# Mutating an antibody Fv against a DUF4180 protein

The target is a DUF4180 domain-containing protein from Actinomycetes: MADVLEERAGVPVLVCDPAGPPVATTEQALDLIGGAAWGGAQVVALPAERLDPSFFALGTRFAGDVMQKFVNYRLRLVVVGDISAHLAASGALRALVAESNRHEHIWFVPDLAALDARLAA

The starting Fv, with heavy (H:) and light (L:) chains each numbered sequentially: VH: EVQLLESGGGLVQPGGSLRLSCAASGISDISDYSMYWVRQAPGKGLEWIGSILGFGSSSTYYADSAKGRFTISRDNSKNTLYLQMNSLRAEDTAVYYCARTGDYRGRFMALWGQGTLVTVSS VL: DIQMTQSPSSLSASVGDRVTITCQASESVLSYLLAWYQQKPGKAPKLLIYRASTLQSGVPSRFSGSGSGTDFTLTISSLQPEDFATYYCQQLSSRRIGTATFGGGTKVEIK

Here is the predicted structure of the unmutated complex.
């Protein structure tokens, strides 16, 4: 399977394959951003399982670094999937997710159907 | 004003190697922009050879005719794109152009150099 | 690999003529990944149209692009002396990120 550019609710979304390469470094995130922008995506829907666990450990600063790169290149990031174990382990992550979901640039959603509903609103 | 200037072309024997440079002038950070090598054999059409993605990426991509023989790199401190060509063949004889996107979110070849001629002949 | 077939390979036309050049892809191409270039003898190519139909800055309004799917068209509504050149379509692959394909070119000559 490969990452697929799809139009969802009128928005070009790169739907990333859960079995694709991990995103564990800033260089890997930039490679994903470059490919998404090349294809004309406005949103990258990235399965949570592709993100290295360090993304969800806020003390590592990996989440902040990745999110800033998406902002810098004007791409929206949507983390798709169940992150409840990470949320249970970190109050700071719960706060980050809640704040991110109040805005437009970075979202955390449980599945693609939830993404579609938010894009349509 | 951003300009691209290719250099390093010349006459080389089959099986030889050559390194082309594409210097960007006019103060730009080439790592933000996708860049391309395109060649044109005498009397023939344009052939895309390879790409290096912008957006701070280092990903490179190659046409089948170039894979395993050509390598694209860039030196951001010198604002210079390179094409290392190995195992050259007569059919690699062409004018080689470098090209860049017009802005950092673009993907089309909006800026082109003047080209440099590579002749592969015994 | 996507192949891009341009038609005709060459044509002769007079100043003032309407010229139509077509580009056919071997499989469907997203229109926003399709571009047209102009090249005069001895010169580098020049981007004319991107996203299938958007004129690059500085390109005269007599140029237009259209099409979707596998079939794309470049039109010059009233040919001018400076328009005698070779024209290339190009697609950027949505499935093979970073890759591109040019058409074989269409040479427009003075009649």
């Amino acid at each position: 399977m490969a990452d697929v550019l799809e139009e969802r609710a009128g928005v070009p979304v790169l739907v990333c394959d859960p079995a694709g390469p991990p995103v564990a470094t800033t260089e890997q995130a930039l490679d994903l951003i470059g490919g998404a922008a090349w294809g004309g995506a406005q949103v990258v829907a990235l399965p949570a399982e592709r993100l290295d666990p360090s993304f969800f450990a806020l003390g590592t600063r990996f989440a902040g670094d990745v999110m800033q790169k998406f902002v810098n290149y004007r791409l929206r990031l949507v983390v798709v999937g169940d992150i409840s174990a990470h949320l249970a382990a970190s109050g700071a992550l719960r706060a980050l997710v809640a704040e991110s979901n109040r805005h437009e640039h970075i979202w955390f959603v449980p599945d693609l159907a939830a993404l579609d509903a938010r894009l349509a609103a | 004003e951003v300009q691209l200037l290719e250099s390093g072309g010349g006459l080389v024997q089959p099986g030889g190697s050559l390194r082309l440079s594409c210097a960007a002038s006019g103060i730009s950070d080439i790592s933000d922009y996708s860049m391309y090598w395109v060649r044109q054999a005498p009397g023939k059409g344009l052939e895309w050879i390879g790409s290096i993605l912008g957006f701070g990426s280092s990903s490179t991509y190659y046409a089948d005719s170039a894979k395993g023989r050509f390598t694209i790199s860039r030196d951001n401190s010198k604002n210079t794109l390179y094409l290392q060509m190995n195992s050259l063949r007569a059919e690699d004889t062409a004018v080689y152009y470098c090209a860049r996107t017009g802005d950092y979110r673009g993907r089309f070849m909006a800026l082109w150099g003047q080209g440099t001629l590579v002749t592969v002949s015994s | 690999d996507i192949q891009m077939t341009q038609s005709p390979s060459s044509l002769s036309a007079s100043v003032g003529d309407r010229v139509t050049i077509t580009c056919q892809a071997s499989e469907s191409v997203l229109s926003y990944l399709l571009a047209w270039y102009q090249q005069k003898p001895g010169k580098a190519p020049k981007l004319l149209i991107y996203r299938a139909s958007t004129l690059q800055s500085g390109v005269p309004s007599r140029f237009s692009g259209s099409g979707s799917g596998t079939d794309f068209t470049l039109t010059i509504s009233s040919l001018q002396p400076e328009d005698f050149a070779t024209y290339y379509c190009q697609q950027l692959s949505s499935r093979r990120i970073g890759t591109a394909t040019f058409g074989g070119g269409t040479k427009v000559e003075i009649k």

Nothing here was measured in a lab: every structure and every outcome is a computed prediction.

1. The first variant combines L:S93->R and L:G98->V in CDR-L3, and predicted binding is weaker. In the starting design, the backbone of L:S93 hydrogen-bonds to the target's W38, and L:G98 grazes the same tryptophan. The variant has no reliable pose to inspect. Larger side chains may crowd the loop around W38, but either mutation could be responsible. The starting design remains the incumbent, the best design so far.

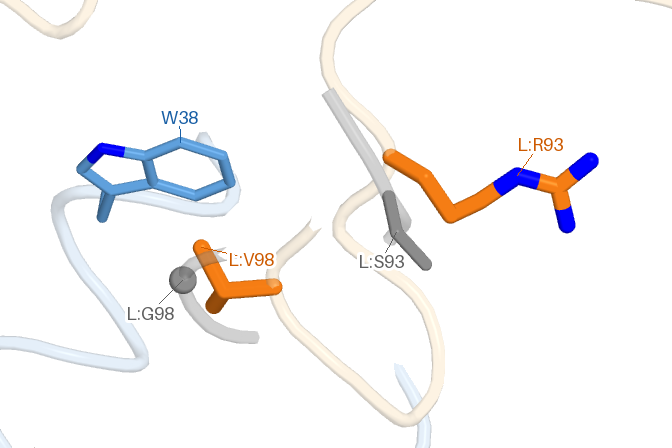
L:S93->R and L:G98->V near target W38, with old side chains in gray, new ones in orange and target residues in blue. These views use one predicted model apiece and draw its polar contacts as dashes; the text follows the consensus of the predictions, so the two can differ.

2. Pairing H:F55->M in CDR-H2 with L:Y32->F in CDR-L1 is predicted to improve binding. H:F55 lay against target G34, A37 and Y73. The flexible methionine packs on I33, A37 and Y73 and keeps the backbone hydrogen bond to Y73. Without its hydroxyl, the ring at L:32 trades target G40 for the strand residues E7 and P12. Elsewhere, L:S94 gains a backbone-to-backbone hydrogen bond with target L5, while H:R107 loses its bond to the A37 backbone and settles against G39 and G40. Better engagement of the strands may explain the gain, though neither mutation can be credited alone. Both are carried forward.

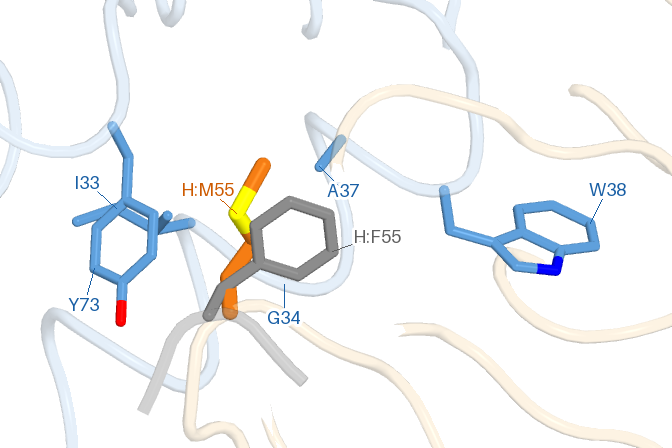
H:F55->M with target I33, G34, A37, W38 and Y73.

3. With H:S57->Y in CDR-H2, computed binding goes down sharply. The serine hydrogen-bonds to D31 on a target helix, a job that suits a hydroxyl on a short side chain. Tyrosine carries its hydroxyl at the far end of a bulky ring, so it probably cannot make the same bond, although the variant's placement is too uncertain to check. The serine stays.

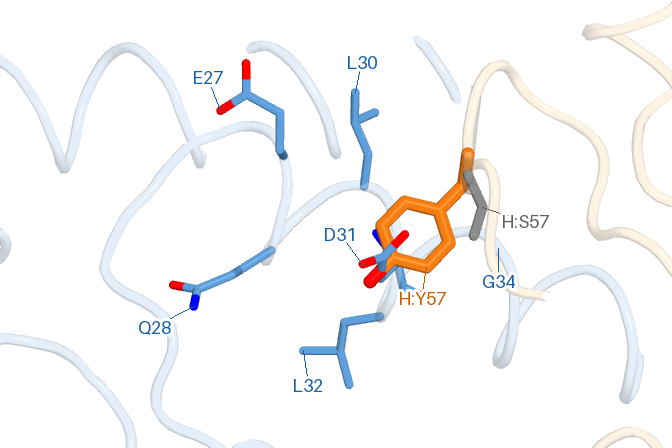
H:S57->Y, laid onto the incumbent's pose, with target L30, D31, L32 and G34 among the residues drawn.

4. A variant carrying H:S51->E and H:G54->P, both in CDR-H2, is predicted to bind far more weakly. H:S51 has no consistent contact with the target, and H:G54 only brushes target G34. With no dependable new pose, these contacts explain little. Proline could distort a turn that needs glycine's flexibility, or glutamate could put a charge where there is little room. Both are dropped.

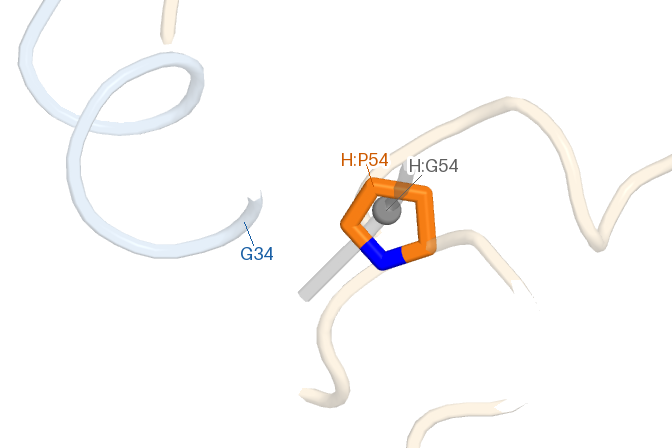
H:G54->P, laid onto the incumbent's pose, beside target G34.

5. H:Y104->M in CDR-H3 is predicted to impair binding. The tyrosine rests against target Y73, pairing one aromatic ring with another. Methionine is hydrophobic but has no flat face to offer, which may be why the model no longer settles on a pose. The incumbent keeps its tyrosine.

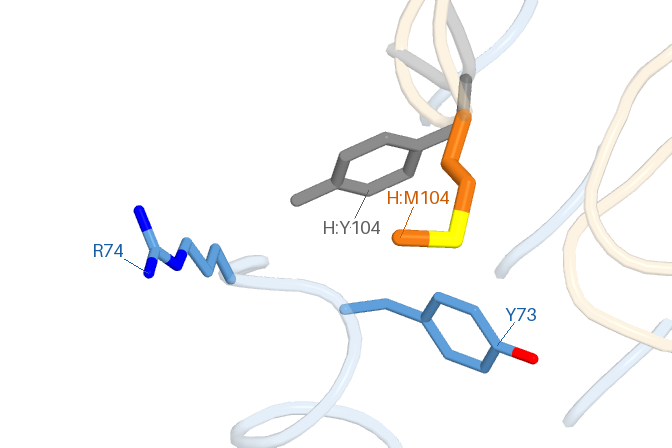
H:Y104->M with target Y73 and R74.

6. Next door, H:R105->Y makes predicted binding much stronger. The arginine hydrogen-bonded to the backbone of target Y73 and packed on R74, placing two positive charges together. Tyrosine gives up that bond and packs on both residues. Relieving the repulsion and adding a ring that can lie against either side chain plausibly account for the gain. Farther away, H:S58 loses a backbone hydrogen bond to target D31, and L:L30 shifts from target L5 to E6. This variant becomes the incumbent.

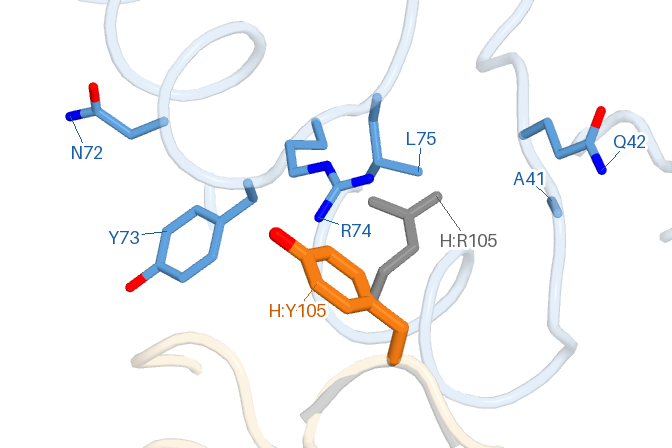
H:R105->Y with target N72, Y73, R74 and neighboring residues.

7. After H:L53->V in CDR-H2, computed binding falls steeply. The leucine packs on target G34 and W38, where glycine's lack of a side chain leaves the helix surface open beside the tryptophan. Valine is shorter and branches closer to the backbone, so it may fail to fill that space. The variant yields no trustworthy pose, and leucine is retained.

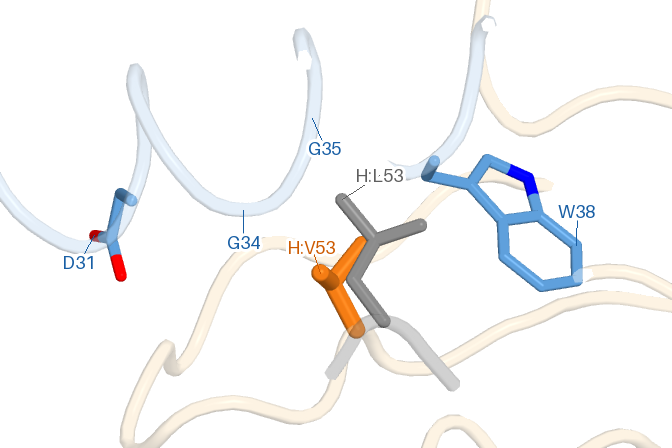
H:L53->V with target D31, G34, G35 and W38.

8. Together, L:F32->L and L:I97->K are predicted to impair binding severely. In the incumbent, L:F32 covers target E6, E7 and P12, while L:I97 in CDR-L3 sits among target L5, L14, G35 and W38. Lysine would bring a charge into that greasy patch, and leucine would offer the strands less surface than a ring. Either could do the damage, and there is no clear pose to consult. Neither is kept.

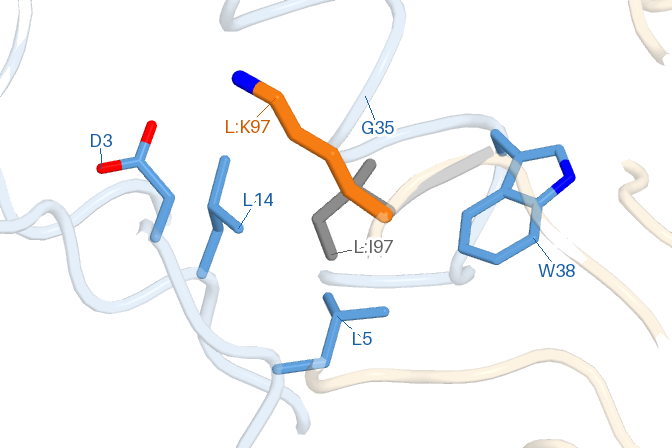
L:I97->K, laid onto the incumbent's pose, with target D3, L5, L14, G35 and W38.

9. The variant with H:G56->A in CDR-H2 is predicted to bind more weakly. Glycine makes glancing contact with target L30 and Y73, whereas alanine holds no lasting contact. Neighboring H:M55 loses its backbone hydrogen bond to Y73, although H:Y105 gains a hydrogen bond to target R74. The added methyl group may nudge the loop out of its preferred shape. Glycine stays.

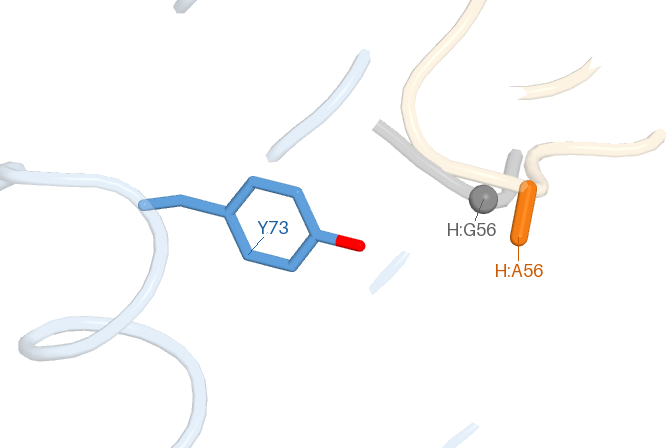
H:G56->A near target Y73.

10. For L:L30->M in CDR-L1, predicted binding is much weaker. The leucine packs against target E6, and the methionine variant cannot be placed with confidence. Leucine's branched shape might help organize the loop, but its modest contact does not explain so large a loss. The incumbent stands.

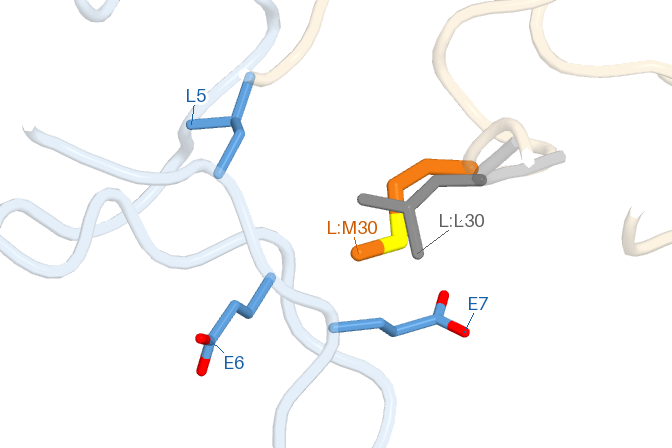
L:L30->M with target L5, E6 and E7.

11. Combining L:S93->A with L:G98->Y sends computed binding far down. In the incumbent, L:S93 lightly touches target L5 and W38, and L:G98 skims W38. As in variant 1, no firm pose emerges. Both variants replace the glycine with something bulky, hinting that space or backbone flexibility matters there, but both also remove the serine, so the cause is unresolved. Both mutations are discarded.

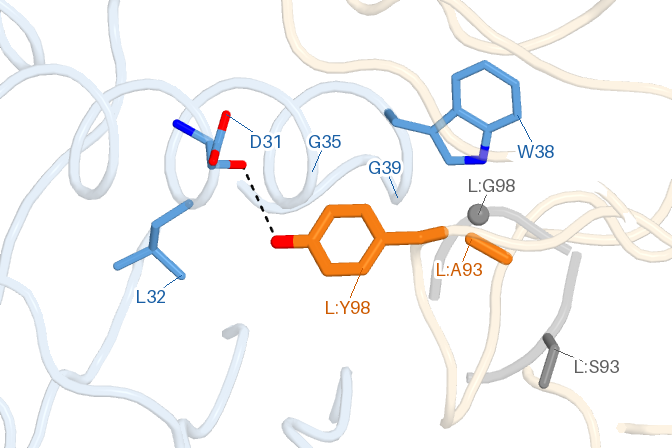
L:S93->A and L:G98->Y with target D31, L32, G35, W38 and G39.

12. H:M55->G leaves predicted binding about the same. Methionine packs on target I33, G34, A37 and Y73, with a backbone hydrogen bond to Y73. Glycine keeps only faint contact with target L30, I33, G34 and Y73. The side chain therefore seems to contribute less than its contacts suggest, or a more flexible loop makes up for its loss. With no gain, the incumbent keeps methionine.

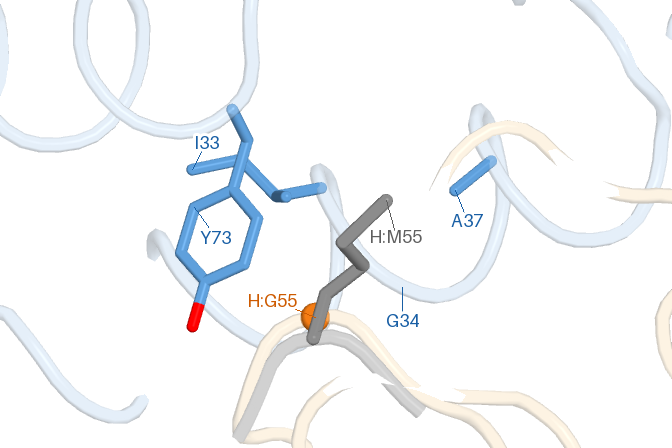
H:M55->G with target I33, G34, A37 and Y73.

13. H:L53->R is predicted to bind far more weakly. It swaps the leucine against target G34 and W38 for a long, charged side chain, and no convincing pose results. Taken with the valine variant, this suggests that the site needs both nonpolar character and roughly leucine's size and shape. Leucine stays again.

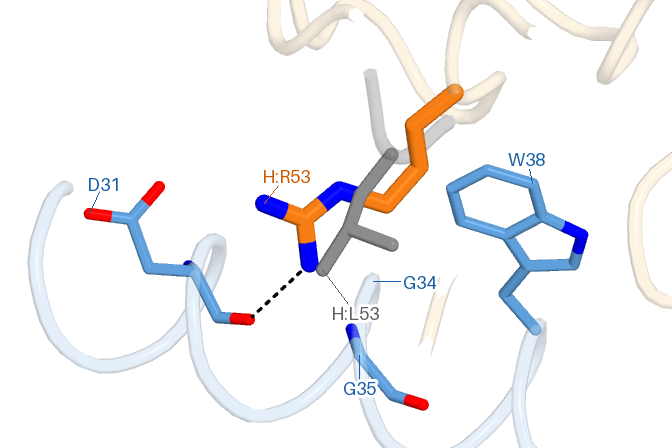
H:L53->R with target D31, G34, G35 and W38.

14. With H:R107->Q in CDR-H3, computed binding goes up markedly. Arginine packed on target G39 and G40. Glutamine keeps that packing and adds a hydrogen bond to the G39 backbone, while L:R51 in CDR-L2 gains one to the G40 backbone. These glycines leave the main chain accessible at the end of the helix, which suits a compact amide. Removing a positive charge may also let L:R51 approach. This variant is the new incumbent.

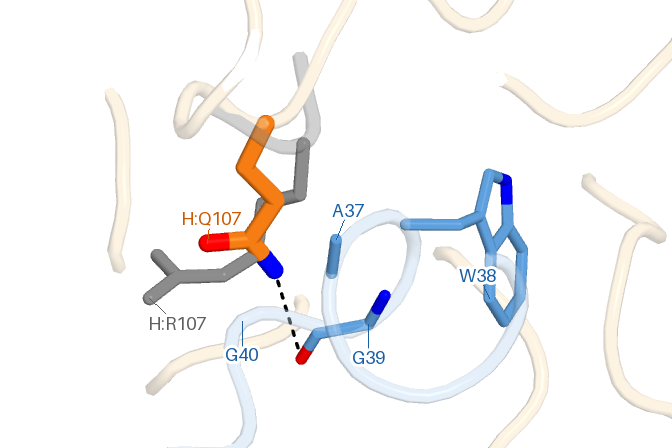
H:R107->Q with target A37, W38, G39 and G40.

15. H:Q107->F makes predicted binding far weaker. Phenylalanine's ring cannot replace glutamine's hydrogen bond to target G39, and it finds no stable contact of its own. L:R51 also loses its bond to target G40, and H:Y105 comes off Y73. A hydrogen bond from H:D32 to Y73 evidently does not compensate. The exposed backbone seems to favor a polar partner of moderate size, and glutamine is kept.

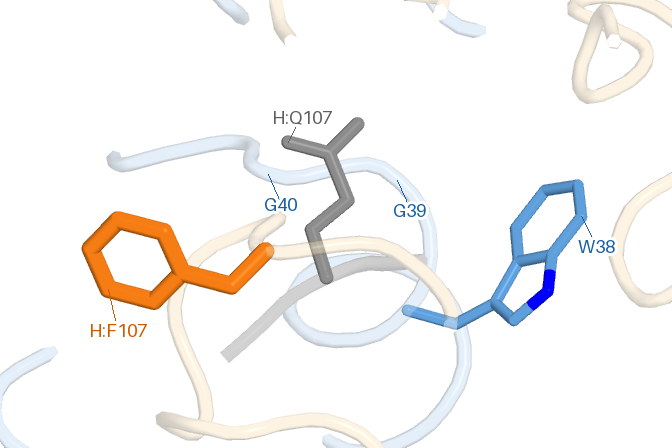
H:Q107->F with target W38, G39 and G40.

The best design overall is variant 14, which carries H:F55->M, L:Y32->F, H:R105->Y and H:R107->Q. It has a confidently modelled interface and is predicted to bind much more tightly than the starting design.

Its sequence is: VH: EVQLLESGGGLVQPGGSLRLSCAASGISDISDYSMYWVRQAPGKGLEWIGSILGMGSSSTYYADSAKGRFTISRDNSKNTLYLQMNSLRAEDTAVYYCARTGDYYGQFMALWGQGTLVTVSS VL: DIQMTQSPSSLSASVGDRVTITCQASESVLSFLLAWYQQKPGKAPKLLIYRASTLQSGVPSRFSGSGSGTDFTLTISSLQPEDFATYYCQQLSSRRIGTATFGGGTKVEIK

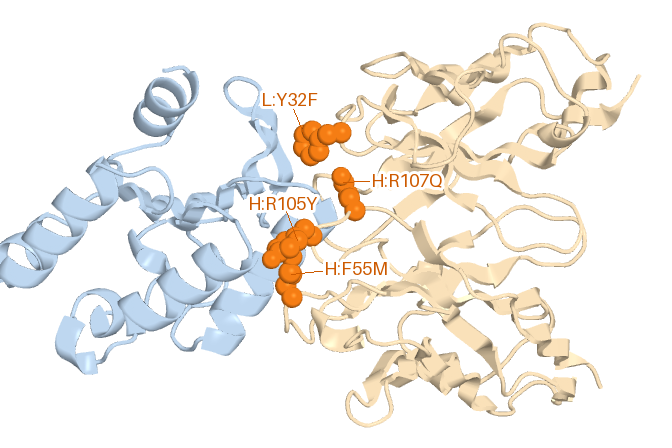
The final complex, with the target in pale blue, the binder in pale orange and side chains that differ from the start as orange spheres.

Against this target, the predictions favor a snug, mostly nonpolar surround for W38 and the helix glycines G34 and G35. H:L53, L:L92 and L:I97 provide it, with H:Y36 both packing on and hydrogen-bonding to W38. Target Y73 and R74 are best met by aromatic rings at H:104 and H:105. Exposed polar groups suit compact hydrogen-bonding partners: serines at H:57 and H:59 for D31, and glutamine at H:107 for the G39 backbone, with L:R51 reaching G40. Along the target's strands, the favored design packs with L:L30 and L:F32 and forms a backbone bond from L:S94 to L5.

The predictions argue against shortening or charging H:53, putting a ring at H:57 or H:107, using methionine at H:104 or L:30, and leaving arginine at H:105 or H:107. They also favor keeping glycine at H:56. H:G54, L:I97 and L:G98 look worth preserving too, though they were changed only alongside other mutations. H:55 appears more forgiving, since glycine there is predicted to do about as well as methionine.